Substitutions in a nanobody designed against ThiS

The target is the sulfur carrier protein ThiS from Actinomycetota: MIEIFLNGSLRRVPELTTIDGLIESIGLQKKGVAIAVNSEVIPRSNWTEKSLLPQDKVELLTIAQGG

The starting nanobody, numbered sequentially along its chain, is: EVQLQASGGGLVQAGGSLRLSCAASGRTSSIKLMAWFRQAPGKEREFVTAINPGDGRTSYTDSVKGRFTISRDNAKNTVYLEMNSLKPEDTAVYYCATTTLPIKIPPSDEGGYDYWGQGTQVTVSS

The two are predicted to dock like this:
């Protein structure tokens, strides 16, 4: 298990968990979501390939469309 | 479906080296994680190492750190286990395994792997 920060809250995930694996574990829909790791936005095409590292700061952002 | 073929086992003297291969075929583009497990006579199957072929990140059990190296050749859908400084306690049948599901359980948990090879015997003599 490794520790990461998800929207500022500590969370434990298995070693080698990908961004895609994290999203699956929390039941989040992928549409309308942007992901940043350590202040770098990670393109959706990379979510299945990028493993999380200990102490990664993960931000889940809901993309809202202004009126 | 994914099919796995492990090879490269054999008899080697303590202190020696071997290189195992695990070739994947079938729906290889869906592979999320590739791993090696081993089972010594009379013991439970245990985790050795895993690699994420997408980013090359690895995990190793403590008893093999510094001696074993997992690597990948994505063009051949093959992972390799280079085993150096082999000890009699490394004697086991070595199995490769993969999962095609998002990684959300520890790599050491064999229940997270949905495809398994038949294994290759490694014997280390003193």
């Amino acid at each position: 298990m490794i520790e990461i920060f998800l929207n500022g809250s500590l969370r434990r995930v298995p070693e080698l968990t990908t961004i895609d694996g994290l999203i699956e574990s929390i039941g989040l829909q992928k549409k309308g979501v942007a992901i940043a790791v350590n202040s770098e936005v990670i393109p959706r095409s990379n979510w299945t390939e990028k493993s999380l590292l200990p102490q990664d700061k993960v931000e889940l952002l809901t993309i809202a469309q202004g009126g | 479906e994914v099919q796995l073929q492990a090879s490269g086992g054999g008899l080697v003297q303590a202190g020696g080296s071997l290189r195992l291969s695990c070739a994947a075929s079938g729906r290889t583009s869906s592979i999320k994680l590739m791993a090696w497990f081993r089972q010594a006579p009379g013991k439970e199957r245990e985790f050795v190492t895993a690699i994420n072929p997408g980013d090359g990140r690895t995990s190793y059990t403590d008893s093999v750190k510094g001696r074993f190296t997992i690597s990948r050749d994505n063009a051949k859908n093959t992972v390799y286990l280079e085993m150096n400084s082999l000890k009699p306690e490394d004697t086991a049948v070595y199995y490769c395994a993969t999962t095609t599901l998002p990684i959300k359980i520890p790599p050491s948990d064999e229940g997270g792997y949905d495809y398994w090879g038949q294994g290759t015997q490694v014997t280390v003599s003193s």

All structures and binding outcomes here are computed predictions, with no experimental measurements behind them.

Consider p.Ala50Leu, p.Gly54Arg, p.Asp55Ser and p.Pro107His, which together are predicted to worsen binding relative to the starting nanobody. In that parent sequence, Asp55 in CDR2 hydrogen-bonds to the backbone and side chain of target Ser51, and Pro107 in CDR3 rests against target Glu15 and Leu16. Disturbing these contacts may be costly, but the candidate has no reliable pose to confirm it.

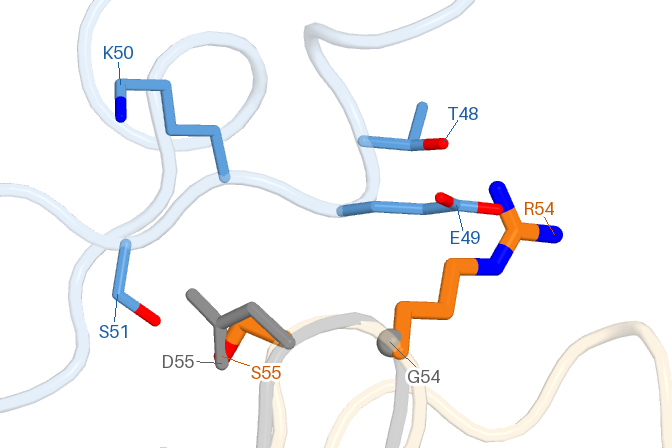
Substitutions p.Asp55Ser and p.Gly54Arg are overlaid on the parent pose near target Glu49 and Ser51, with old side chains gray, new ones orange and target residues blue. Dashes in these pictures mark polar contacts in a single prediction; the text follows the consensus of the predictions, so the two can differ.

The p.Gly54His, p.Thr58Ala, p.Pro102Thr and p.Lys104Pro variant is predicted to be a far stronger binder, and becomes the parent sequence. Where Lys104 lies against target Glu24 and Ser25, Pro104 meets Pro14, Thr17, Gly21 and Ser25, suggesting that a compact ring suits this patch. His54 packs against target Glu49, which glycine only grazes, while positions 58 and 102 keep their contacts. Binder Ile103 leaves target Thr17, but binder Lys32 gains a salt bridge to target Asp20 and hydrogen bonds to Thr18 and the Thr48 backbone. No single substitution can be credited.

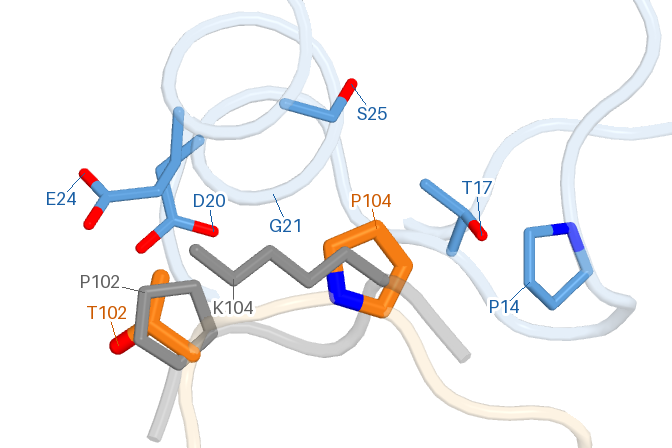
Substitutions p.Lys104Pro and p.Pro102Thr are shown with target Pro14, Thr17, Asp20, Gly21, Glu24 and Ser25.

Per the predictions, combining p.Ile51Phe, p.His54Asn, p.Arg57Met and p.Pro107Tyr appears to compromise binding severely. In the parent sequence, His54 contacts target Glu49, Arg57 contacts Leu53, and Ile51 and Pro107 border Leu16. Aromatic rings might crowd that leucine, although the new contacts cannot be established.

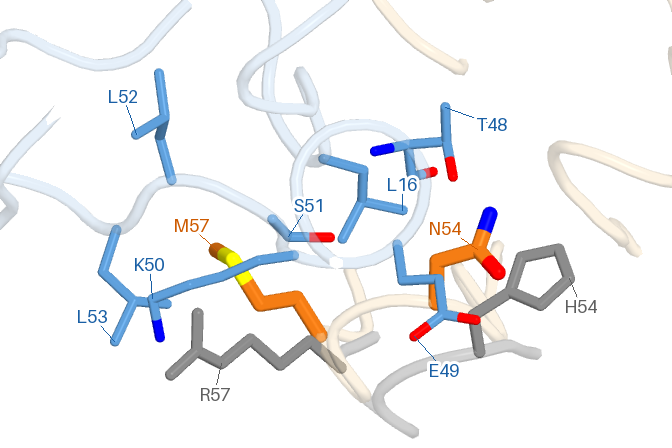
Substitutions p.Arg57Met and p.His54Asn are overlaid on the parent pose near target Glu49 and Leu53.

Consider p.Leu33Phe, p.Ser59Met, p.Ile103Leu and p.Ile105Val, which together greatly worsen predicted binding. Methionine cannot reproduce the hydrogen bond from the Ser59 hydroxyl to target Glu15, and phenylalanine enlarges a CDR1 residue that already touches target Leu16. Either could matter, but no dependable complex emerges.

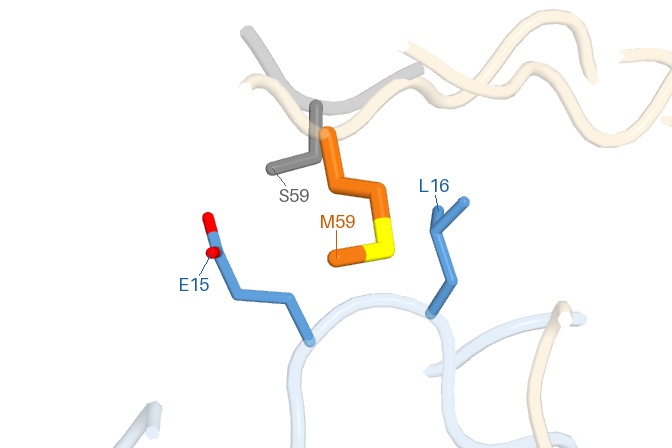
Substitution p.Ser59Met is shown beside target Glu15 and Leu16.

The p.Leu101Glu, p.Thr102Ser, p.Pro104Ala and p.Ile105Tyr variant is modelled as a far weaker binder than the parent sequence. Ala104 retains only target Gly21 from the patch that proline covers. Ser102 hydrogen-bonds to target Asp20 but gives up threonine's packing, and binder Lys32 loses its polar contacts. Positions 101 and 105 remain peripheral, so reduced packing is a plausible contributor.

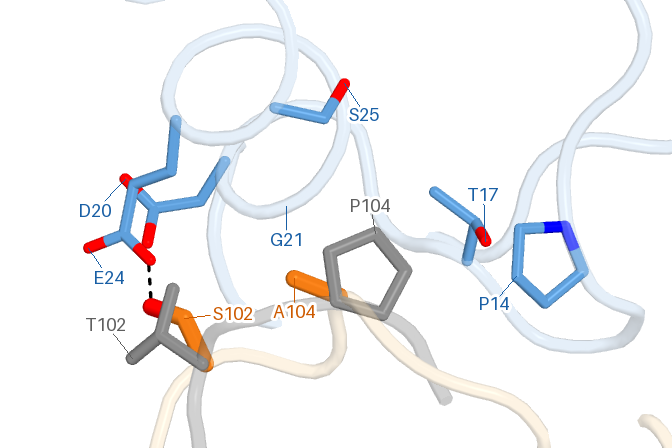
Substitutions p.Pro104Ala and p.Thr102Ser are shown with target Pro14, Thr17, Asp20 and Gly21.

In the calculations, p.Leu33Val, p.Thr102Lys, p.Pro104Trp and p.Pro107Leu together appear to weaken binding sharply. The candidate, which cannot be placed with confidence, replaces two prolines that between them contact target Pro14 through Thr17. Proline also restricts the backbone, so CDR3 may lose both its shape and its fit.

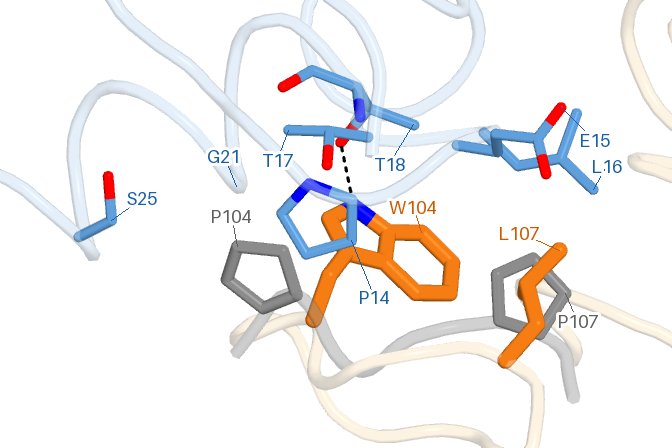
Substitutions p.Pro104Trp and p.Pro107Leu are shown with target Pro14, Glu15, Leu16 and Thr17.

Consider p.Arg57Val, which on its own improves predicted binding and joins the parent sequence. Arg57 packs only against target Leu53, whereas Val57 reaches Leu16, Ser51 and Leu53. A short, branched hydrophobic side chain probably suits these two leucines better than a long, flexible, charged one.

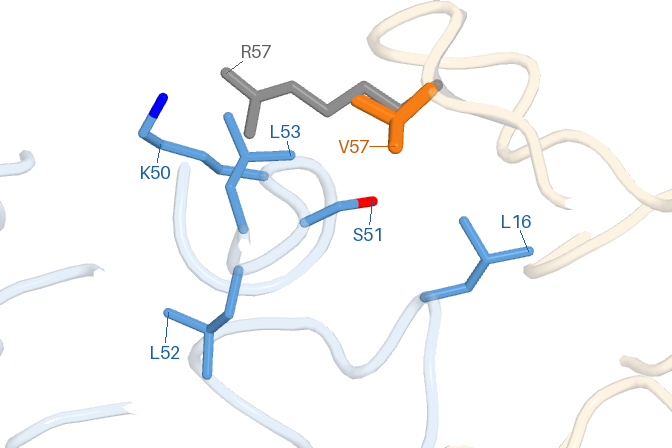
Substitution p.Arg57Val is shown with target Leu16, Ser51 and Leu53.

The p.Asp55Trp, p.Val57Ile, p.Ser59Asn and p.Thr102Ser variant is expected to bind far more weakly than the parent sequence. Tryptophan removes the carboxylate that bonds to target Ser51, and the other substitutions alter residues contacting target Leu53, Glu15 and Asp20. Without a trustworthy pose, their effects remain unresolved.

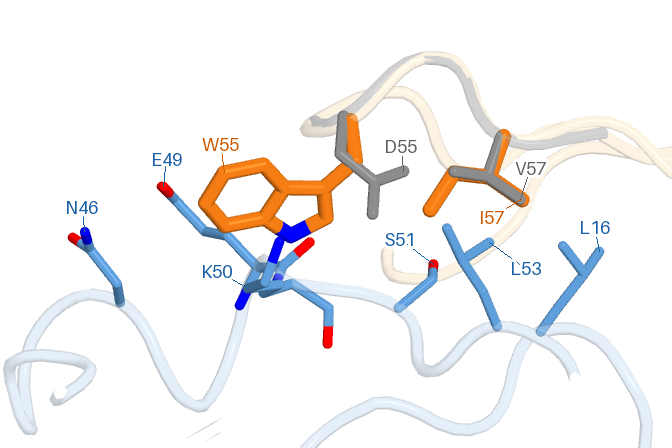
Substitutions p.Asp55Trp and p.Val57Ile are overlaid on the parent pose near target Leu16, Ser51 and Leu53.

Per the modelling, p.Ile51Lys, p.His54Arg, p.Val57Trp and p.Ser59Tyr together appear to compromise binding badly. The small Val57 and Ser59 both sit against target Leu16, and the serine also bonds to Glu15. Large aromatics may not fit there, though the candidate's placement is too uncertain to tell.

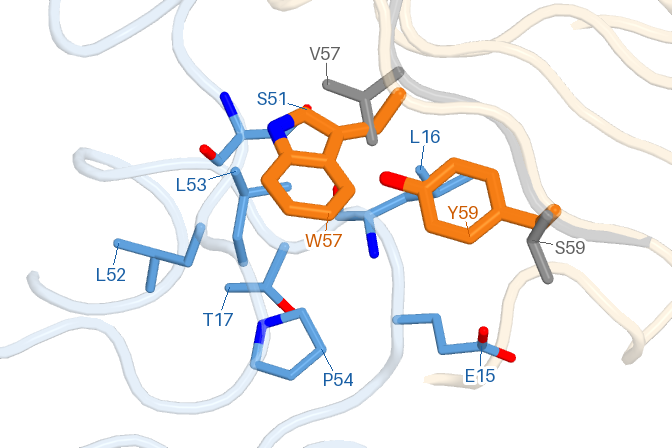
Substitutions p.Val57Trp and p.Ser59Tyr are overlaid on the parent pose near target Glu15, Leu16 and Leu53.

Consider p.Ile51Phe, p.Ala58Arg, p.Ile103Val and p.Pro107Val, a combination predicted to worsen binding greatly. In the parent sequence, Ile51 and Ala58 only brush target Leu16, Ile103 meets Glu24, and Pro107 covers Glu15 and Leu16. No convincing complex results, so added CDR2 bulk and the missing proline are only possible causes.

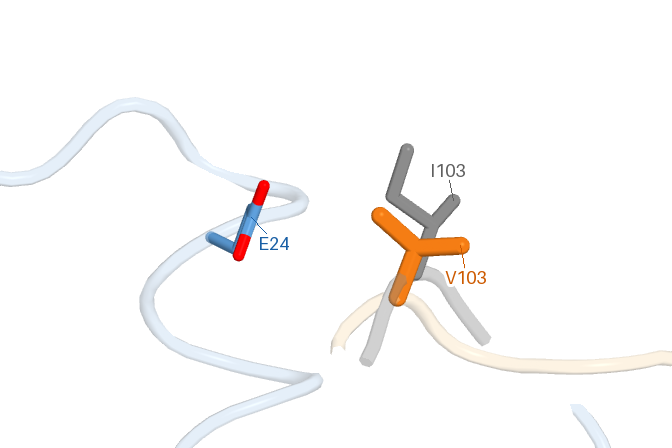
Substitution p.Ile103Val is overlaid on the parent pose beside target Glu24.

The p.Ser59Thr variant is computed to be a far weaker binder than the parent sequence. Thr59 still touches target Leu16 but loses both the hydrogen bond and the packing with Glu15. Farther away, binder Lys32 loses its links to target Asp20 and Thr48, and binder Thr102 leaves Asp20. Threonine keeps the hydroxyl, so its extra methyl group seems enough to upset a close fit and shift the wider interface.

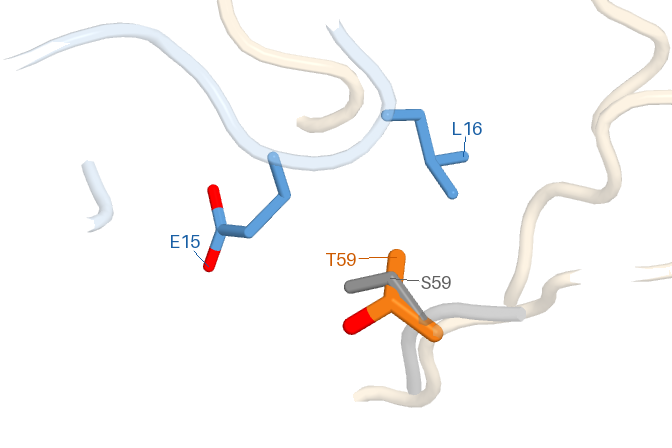
Substitution p.Ser59Thr is shown beside target Glu15 and Leu16.

By prediction, p.Leu33Arg, p.Ala50Val, p.Asp55Phe and p.Thr102Val together appear to weaken binding drastically. Arginine puts a charge where Leu33 meets target Leu16, while Phe55 and Val102 remove polar groups facing target Ser51 and Asp20. These look like chemical mismatches, but no reliable pose shows their consequences.

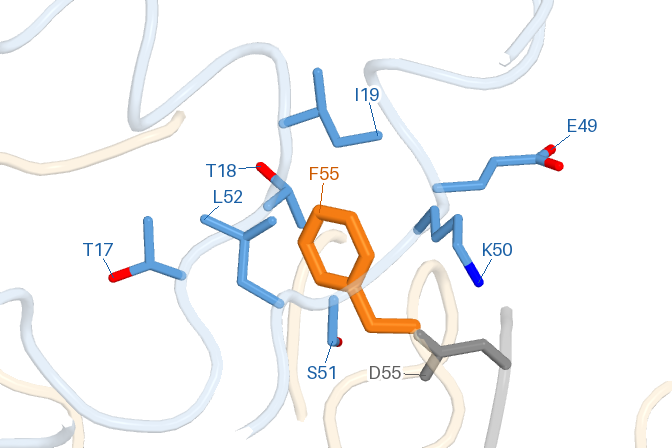
Substitution p.Asp55Phe is overlaid on the parent pose near target Glu49, Lys50 and Ser51.

Consider p.Leu101Phe, which leaves predicted binding about the same and is not adopted here. Neither side chain makes lasting contact with the target, consistent with a CDR3 position outside the interface.

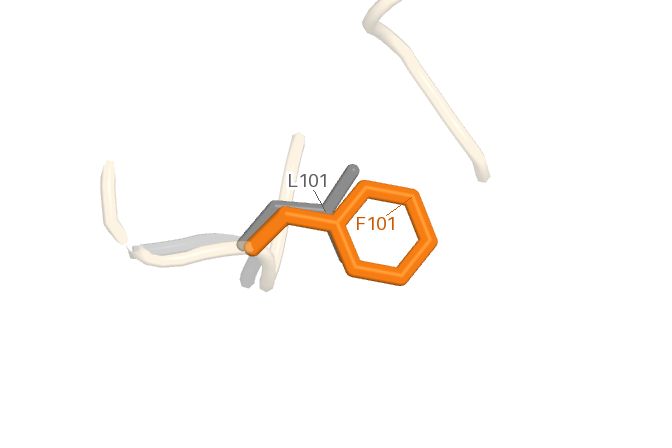
Substitution p.Leu101Phe is shown with no target residue close enough to draw.

The p.Thr99Arg, p.Leu101Phe, p.Ile103Arg and p.Ile105Val variant is predicted to be a stronger binder, and becomes the parent sequence. Arg99, Phe101 and Arg103 have no persistent target contacts, so Ile103's packing against target Glu24 is lost. Val105, like isoleucine, only skims target Pro14. Elsewhere, binder Thr102 gains a hydrogen bond to target Asp20 and packing against Thr48, while binder Lys32 loses its bonds to those residues. CDR3 may settle differently, but the substituted residues' own contacts do not explain the gain.

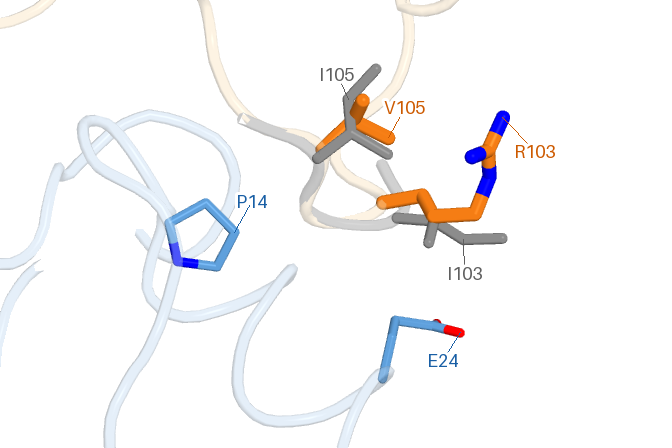
Substitutions p.Ile103Arg and p.Ile105Val are shown with target Pro14 and Glu24.

Per the calculations, p.Leu33Phe, p.Ser59Gly, p.Thr102Leu and p.Pro104Leu together appear to compromise binding severely. Gly59 loses serine's contacts with target Glu15 and Leu16, and Leu102 keeps its packing but lacks the hydrogen bond to target Asp20. Leu104 trades target Gly21 for Val13, while Phe33 stays against Leu16. The remaining packing apparently cannot make up for the lost polar contacts, though no substitution is isolated.

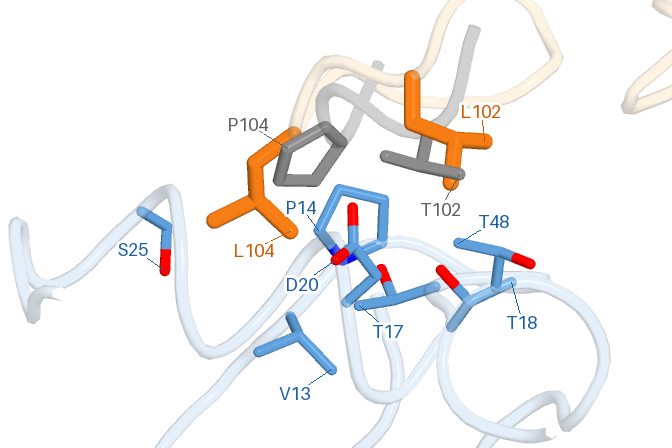
Substitutions p.Pro104Leu and p.Thr102Leu are shown with target Val13, Pro14, Asp20 and Thr48.

Consider p.Ser108Asp, which has little effect on predicted binding and is not kept. Neither residue engages the target steadily, so the added charge probably has no partner there.

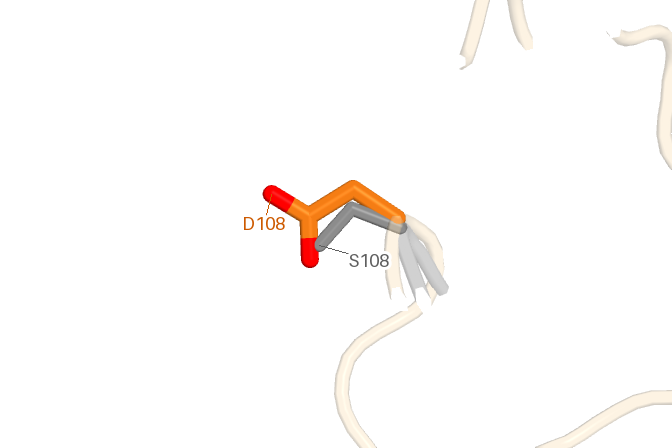
Substitution p.Ser108Asp is shown with no target residue near enough to draw.

The best design carries p.Gly54His, p.Arg57Val, p.Thr58Ala, p.Thr99Arg, p.Leu101Phe, p.Pro102Thr, p.Ile103Arg, p.Lys104Pro and p.Ile105Val. It has a confidently modelled interface and is predicted to bind far better than the starting nanobody.

Its sequence is: EVQLQASGGGLVQAGGSLRLSCAASGRTSSIKLMAWFRQAPGKEREFVTAINPHDGVASYTDSVKGRFTISRDNAKNTVYLEMNSLKPEDTAVYYCATRTFTRPVPPSDEGGYDYWGQGTQVTVSS

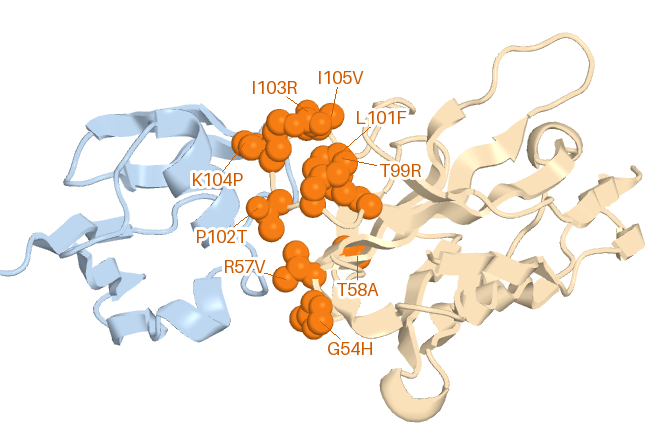
The whole final complex is shown with the target pale blue, the binder pale orange and side chains that differ from the start as orange spheres.

Against ThiS, the predictions favor a close, mostly hydrophobic fit around target Leu16, supplied by binder Leu33, Val57 and Pro107, with Ser59 bonding to target Glu15. The evidence is clearest for valine at 57 and serine at 59, where single substitutions isolate the effect. The favored design also has polar Asn52 and Asp55 bonding to target Ser51, His54 against Glu49, and Thr102 bonding to Asp20. Compact prolines at 104 and 106 meet target Pro14, with Pro104 extending to Gly21 and Ser25. Binder positions 101 and 108 tolerate the single substitutions tried.

The predictions argue against even slight added bulk at binder position 59. Less certainly, because these substitutions come in groups, they also disfavor large aromatics at 55 or 57 and the replacement of Leu33, Asp55, Pro104 or Pro107.